# Side-chain changes at the interface between a nanobody and a helix-turn-helix protein

The starting design was a nanobody (VHH) modelled against a helix-turn-helix domain protein from Nitrobacteraceae, meeting a largely helical surface with both its framework and its CDR loops. All structures and outcomes described here came from prediction, not from measurements of affinity.

Target sequence: MLNPLGKALRKLRIDRGWLLKDMAQGIGVATSFLSGIETGRKAVPAGFVEKIAVWAHLDRGELEELLKAAAKSQREFKITVRSDFSDGDREAAALLARFGELPREKRDSLHLLLKKTFE

Starting nanobody: QVQLQESGGGLVQPGGSLRLSCAASGSTVSGNNVGWYRQAPGKQREPVAISTSSGDTYYAEPVKGRFTISRDNAQNKVYLQMNSLKPEDTAVYYCWLYRPVSGESSWGQGTQVTVSS

Predicted starting complex, target first:
């Protein structure tokens, strides 16, 4: 079953007349690795969509579609503690890393607050 | 809002060099993906060089070995050093920034590069 990135990449290949192996060869990965990315069995590597963008000559719309799809296919997000972080900033990062431990209603409340904060 | 301002384009002879600059505001260059696209007359906008937040760089085949993308996180700028320029490099060059947090891309207005004798 294809994840969002896998669906977007399949659509791209159909539009361009490519097979899975053509794309895998073009970006220098094994066919099984590309398939694993598209099904969610392997994590999406940093820079993966960008590598495809350069190889495939993606236009603006194609690039933006794949980047959004890759974001939806991510299974891990990292919070890096920068040198300018206060003790409070460090604590906030550590608490956010425990987001998955929250019950659903608290996750929903926090999601709304975070979304509003970053708007 | 994110704003990108390109500069450094112009007319140059074949074999010459130019350095394009892109000043970002409303977002940091640090932590984001940035790059350069170009559009020649009658063609679609195409990627030239991309720098990811992880430090990887990718170059379109026609420019490999001649162009170098770089960042100055302190000044919040992105650069494209273009050496050994060819008439085929003639295009409008666009700065691009992608913010993974919002899922949004931003584009500059473009700067014209013309390579002609």
């Amino acid at each position: 079953m294809l994840n969002p990135l896998g669906k977007a990449l399949r659509k791209l290949r159909i539009d361009r007349g490519w097979l899975l192996k053509d794309m895998a060869q073009g970006i220098g990965v094994a066919t099984s690795f590309l398939s694993g990315i598209e099904t969610g069995r392997k994590a999406v590597p940093a820079g993966f969509v960008e590598k495809i963008a350069v190889w495939a000559h993606l236009d603006r719309g194609e690039l933006e579609e794949l980047l959004k799809a890759a974001a939806k296919s991510q299974r891990e997000f990292k919070i890096t503690v920068r040198s300018d972080f206060s003790d409070g900033d460090r604590e906030a990062a550590a608490l956010l890393a425990r987001f998955g431990e929250l019950p659903r209603e608290k996750r929903d409340s926090l999601h709304l607050l975070l979304k509003k904060t970053f708007e | 809002q994110v704003q990108l301002q390109e500069s450094g384009g112009g007319l140059v002879q074949p074999g010459g060099s130019l350095r394009l600059s892109c000043a970002a505001s409303g977002s940091t260059v640090s932590g984001n993906n940035v790059g350069w696209y170009r559009q020649a007359p009658g063609k679609q906008r195409e990627p030239v060089a991309i720098s990811t937040s992880s430090g990887d760089t990718y170059y379109a085949e026609p420019v490999k070995g001649r162009f170098t993308i770089s960042r100055d996180n302190a000044q919040n700028k992105v650069y494209l050093q273009m050496n050994s320029l060819k008439p085929e490099d003639t295009a409008v060059y666009y700065c691009w920034l992608y913010r993974p947090v919002s899922g949004e891309s931003s584009w500059g207005q473009g700067t014209q590069v013309t390579v002609s004798s």

Residues are numbered sequentially along each chain, without an antibody numbering scheme. CDR1 and CDR2 gathered around target E50: binder N33 formed a hydrogen bond to it, I50 and T52 lay against it, and binder Y58 spanned target E50, K51 and V54. In CDR3, W96 covered target L63 and L67, Y98 rested on target L67, and S105 met target E64.

In the framework, Y37 contacted target L63, and P47 contacted target V54 and H57. Binder W107 lay against target R60 and hydrogen-bonded to target E64, while binder R45 brought its own positive charge close to that arginine. Each candidate was compared with the parent sequence, meaning the best design at that point.

## Y58E and S105N

Combining Y58E in CDR2 with S105N in CDR3 was predicted to impair binding. The candidate could not be placed reliably on the target. Glutamate may have been repelled by target E50, where the tyrosine had lain, but its effect could not be separated from that of the asparagine.

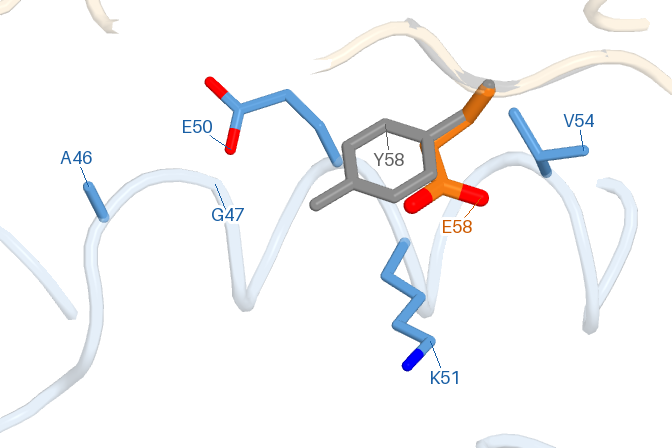
Y58E, with the candidate laid onto the parent's pose, showing the old side chain in gray, the new one in orange and target A46, G47, E50, K51 and V54 in blue. Throughout, dashed lines are the polar contacts of just the one model drawn; the discussion ignores those that don't recur across predictions.

## S105E

With S105E, the modelled interaction got weaker. The small serine had sat against target E64, and no dependable pose emerged for its replacement. A longer, negatively charged side chain could have both crowded and repelled that glutamate.

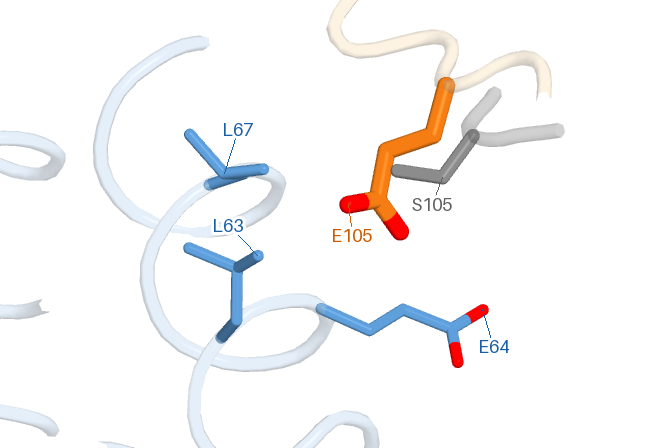
S105E beside target L63, E64 and L67.

## Y98R

The CDR3 change Y98R was predicted to be severely damaging. Tyrosine had offered an aromatic face to target L67, a nonpolar partner probably ill suited to a flexible, charged arginine. The new arrangement was too uncertain for contacts to be assigned.

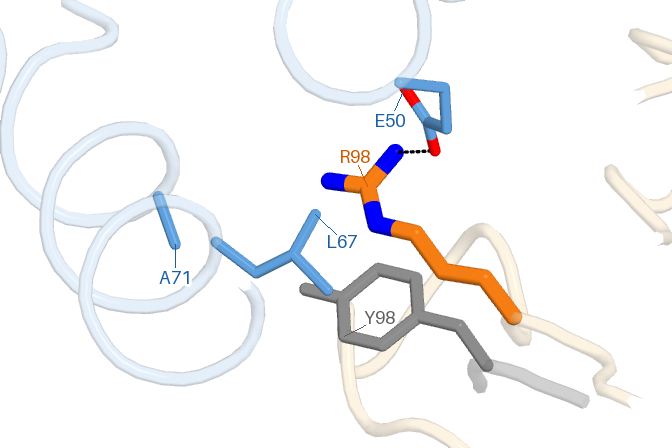
Y98R with target E50, L67 and A71.

## Y58K

The Y58K candidate was predicted to bind worse. The parent's ring had bridged target E50, K51 and V54, whereas the lysine version had no well-defined placement. Any attraction to target E50 may have been outweighed by putting a positive charge beside target K51 and the nonpolar V54.

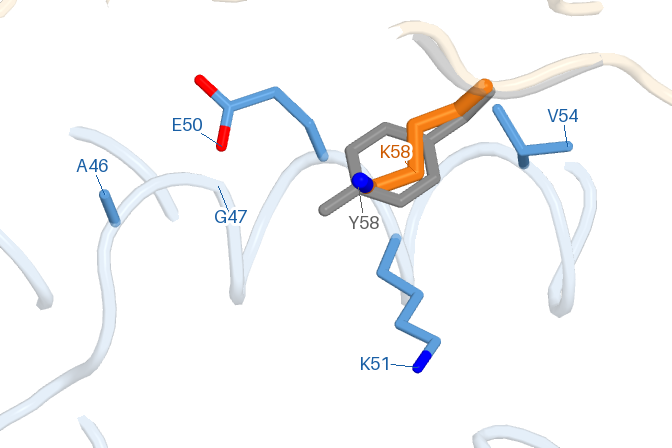
Y58K laid onto the parent's pose, with target A46, G47, E50, K51 and V54.

## Y98F

Removing a hydroxyl group through Y98F was predicted to be deleterious. Phenylalanine retained the ring that had met target L67, yet the complex could not be modelled with confidence. A ring alone was apparently insufficient, although the parent's contacts revealed no role for the hydroxyl.

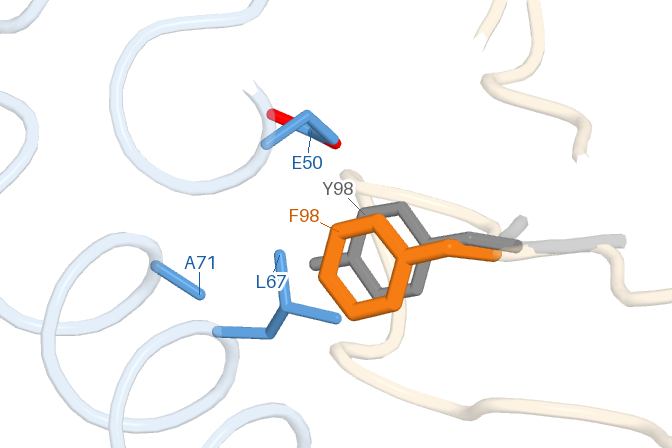
Y98F with target E50, L67 and A71.

## N33D

In CDR1, N33D was predicted to be neutral, and the parent sequence stood. Aspartate stayed against target E50 but exchanged the asparagine's hydrogen bond for a close pairing of negative charges. The absence of a clear penalty suggested that this bond was dispensable.

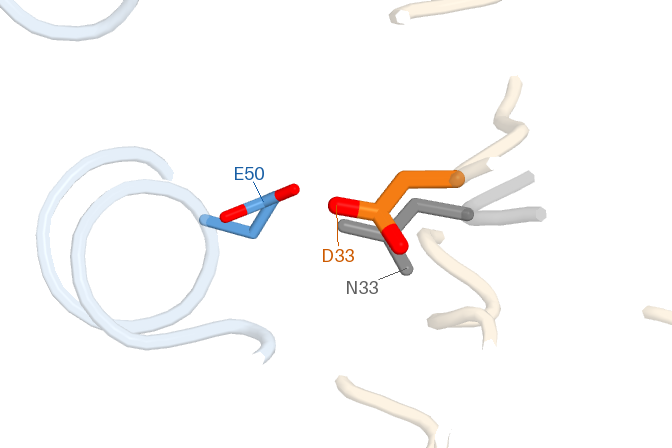
N33D next to target E50.

## S105R

S105R made the modelled interaction much weaker. Arginine might have been expected to pair with target E64, the serine's neighbour, but no reliable pose was found. Since long side chains of either charge had fared poorly here, limited room was a likelier explanation than charge alone.

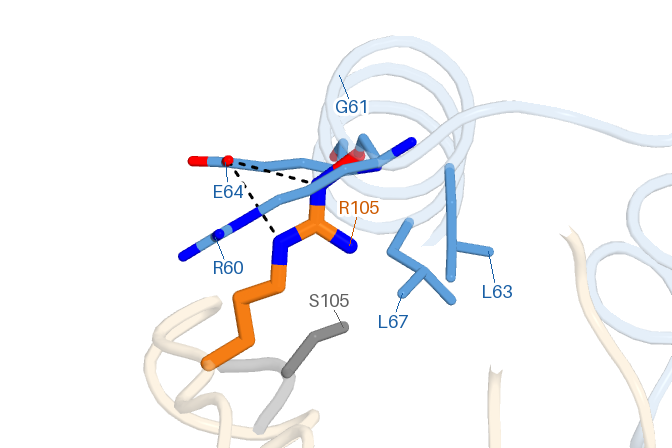
S105R among target R60, G61, L63, E64 and L67.

## T52R

The CDR2 change T52R was predicted to impair binding greatly. Threonine had lain against target E50, and the candidate's own position was unresolved. Again, placing arginine near a target glutamate did not help, perhaps because its long, charged side chain could not be accommodated.

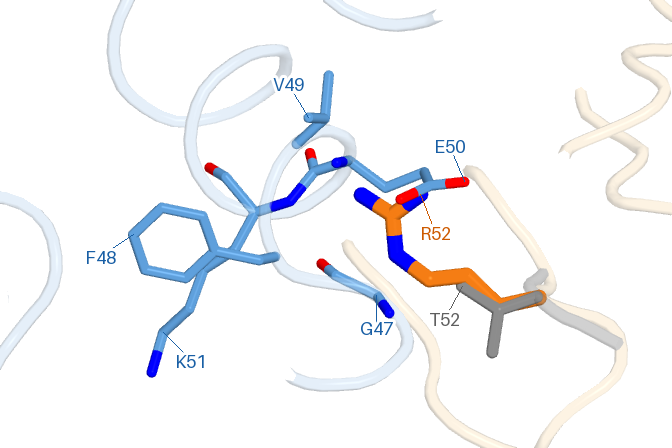
T52R laid onto the parent's pose, with target G47, F48, V49, E50 and K51.

## Y59W

Y59W was predicted to be tolerated, without an advantage that would carry it forward. Both rings only grazed target V54, and binder T52 lost its contact with target E50. This CDR2 position seemed too peripheral for extra aromatic surface to matter.

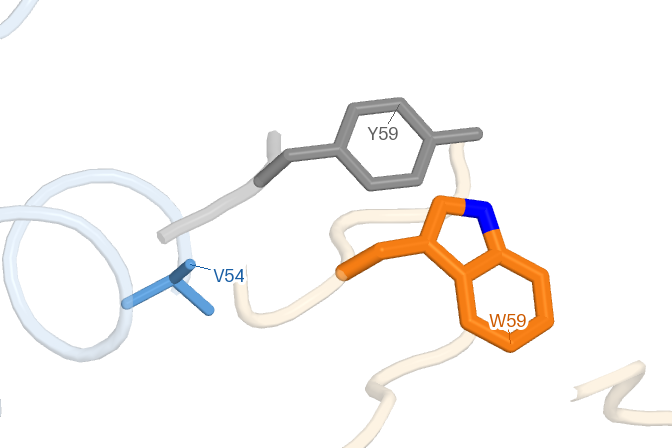
Y59W near target V54.

## Y58N

Predicted binding was essentially unchanged by Y58N, which was not retained. Asparagine gave up the tyrosine's contact with target E50 and only brushed target K51 and V54. Meanwhile, binder T52 shifted from target E50 to G47, and binder W96 reached target E50. The ring thus appeared replaceable by a small, uncharged side chain, possibly because neighbouring contacts compensated.

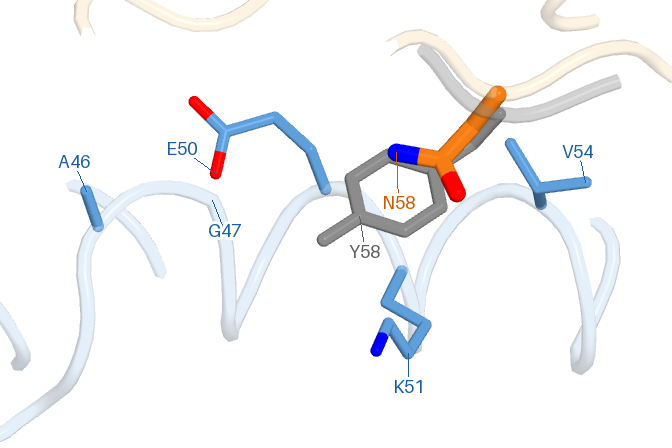
Y58N with target A46, G47, E50, K51 and V54.

## V101L

The CDR3 change V101L was predicted to be neutral and was set aside. Neither valine nor leucine engaged the target consistently, so the added carbon presumably had nothing to cover.

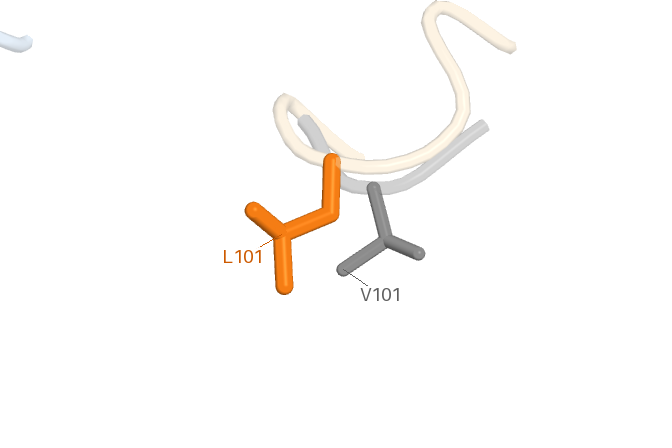
V101L, with the parent laid onto the new pose and no target residue close enough to be drawn.

## N33E

The N33E candidate was predicted to bind far better and became the parent sequence. Glutamate lay against target E50, with neighbouring negative charges replacing the earlier hydrogen bond. Elsewhere, framework E46 gained a hydrogen bond to target H57 and binder V101 met target F118, while binder W107 lost its hydrogen bond to target E64.

The local contacts did not explain the gain, because aspartate had made the same ones without benefit. The longer glutamate may have favored a slightly different seating of the nanobody, allowing the distant contacts to form.

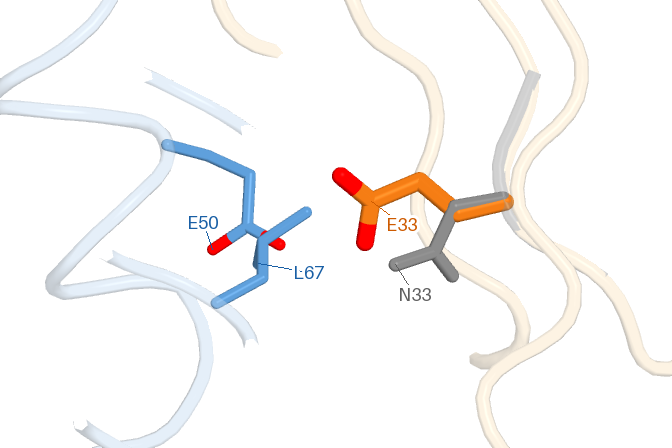
N33E, with the parent laid onto the new pose, alongside target E50 and L67.

## T52I

Added to N33E, T52I was predicted to improve binding and was carried forward. Where threonine had met only target E50, isoleucine also reached A46 and G47 in the adjoining target loop, although binder Y37 lost a contact with target D59. Isoleucine kept threonine's branched shape while adding nonpolar surface, which plausibly suited these small loop residues better than arginine had.

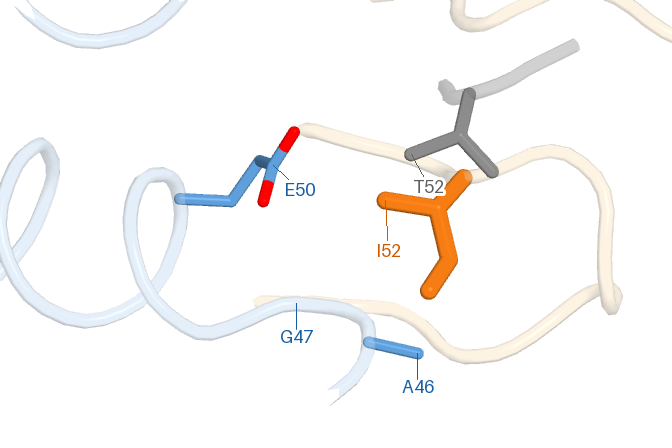
T52I with target A46, G47 and E50.

## Y98Q

Y98Q was predicted to be strongly deleterious. It removed the ring that had rested on target L67 and left no trustworthy pose. Together with the arginine result and the milder loss with phenylalanine, this suggested that the position needed a broad aromatic surface.

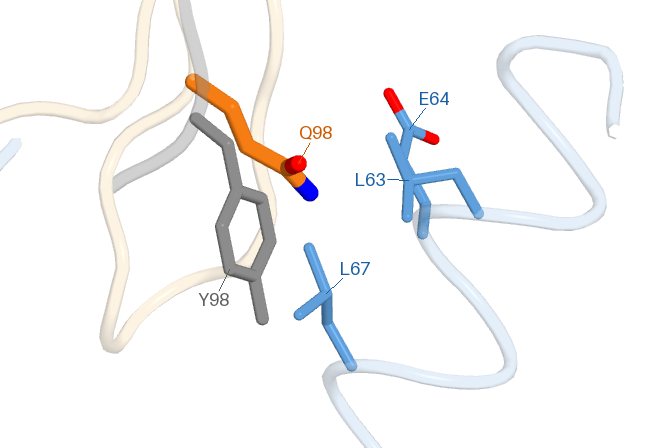
Y98Q with target L63, E64 and L67.

## I50L

The modelled interaction was about as strong with I50L as without it, so isoleucine stayed in this CDR2 position. Leucine kept the contact with target E50 and added one with target V54, while binder S105 gained a hydrogen bond to target E64. These additions brought no evident benefit, for reasons the contacts did not reveal.

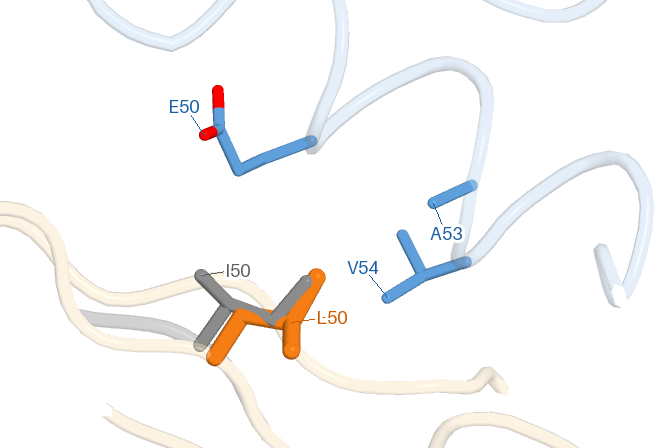
I50L with target E50, A53 and V54.

## Y98W and G103Q

The paired CDR3 changes Y98W and G103Q were predicted to be advantageous, and both entered the parent sequence. Tryptophan preserved the tyrosine's contact with target L67 and extended along the helix to E64 and K68. Glutamine also met target K68, where glycine had made no steady contact, and binder I52 lost touch with target G47.

A larger ring bearing a hydrogen-bond donor was consistent with the earlier preference for tyrosine over phenylalanine. Neither change was tested alone, however, so the gain belonged to the pair.

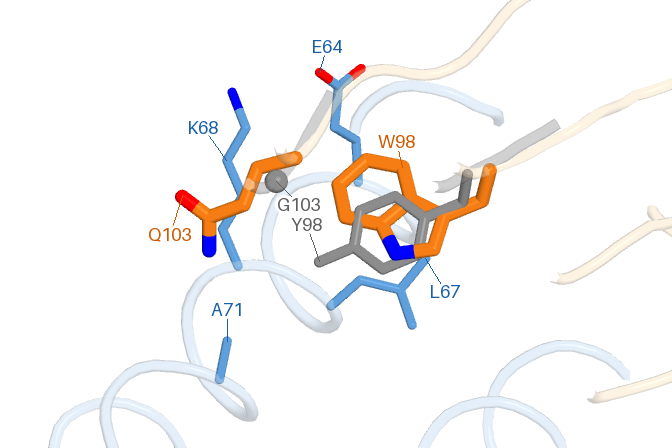
Y98W and G103Q with target E64, L67, K68 and A71.

## I52A and V101I

The candidate carrying I52A and V101I was predicted to bind worse, and neither change was kept. Alanine lost the isoleucine's contacts with target A46 and E50, while binder I101 held the valine's contact with target F118 and added target K115. The loss in CDR2 may have outweighed the addition in CDR3, although the two effects were not isolated.

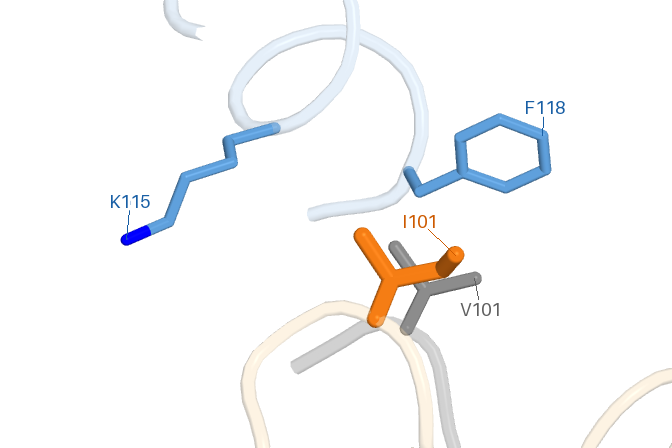
V101I with target K115 and F118.

## The design combining N33E, T52I, Y98W and G103Q

The best design overall carried N33E, T52I, Y98W and G103Q. It was predicted to bind far better than the starting nanobody, although confidence in its modelled interface was only moderate.

Final nanobody: QVQLQESGGGLVQPGGSLRLSCAASGSTVSGNEVGWYRQAPGKQREPVAISISSGDTYYAEPVKGRFTISRDNAQNKVYLQMNSLKPEDTAVYYCWLWRPVSQESSWGQGTQVTVSS

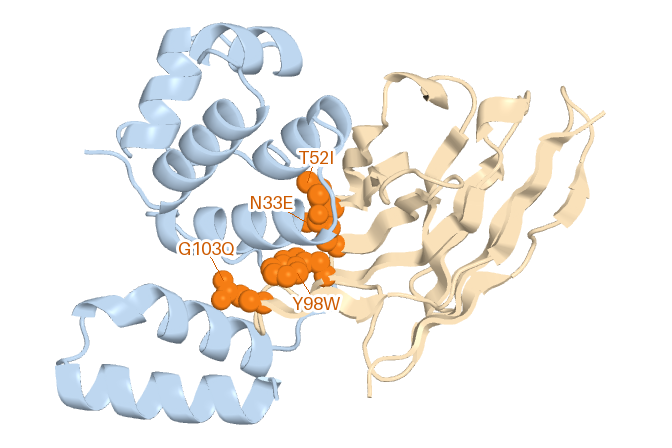
The whole final complex, with the target in pale blue, the binder in pale orange and the side chains introduced by N33E, T52I, Y98W and G103Q as orange spheres.

The predictions favored a binder that covered two neighbouring patches of the target. Around target E50, they preferred glutamate at binder position 33, despite the like charge, and a branched nonpolar residue at 52 that reached the target loop. Binder position 50 accepted isoleucine or leucine, and 58 accepted tyrosine or asparagine.

Along the target helix from R60 to K68, the modelled interface rested on the binder's aromatic Y37, W96, W98 and W107, of which only position 98 was varied. There, the predictions favored a ring with a polar group, best of all tryptophan accompanied by Q103. Framework E46 and P47 at target H57, and binder V101 at target F118, supplied further contacts.

The predictions argued against nonaromatic polar residues or phenylalanine at binder position 98, long charged residues at 105, lysine at 58 and arginine at 52. Glutamate at 58 and alanine at 52 were also suspect, though seen only in paired changes. Above all, placing positive side chains opposite the target's glutamates repeatedly weakened the modelled interaction, suggesting that shape and nonpolar fit were better guides to this surface than charge matching.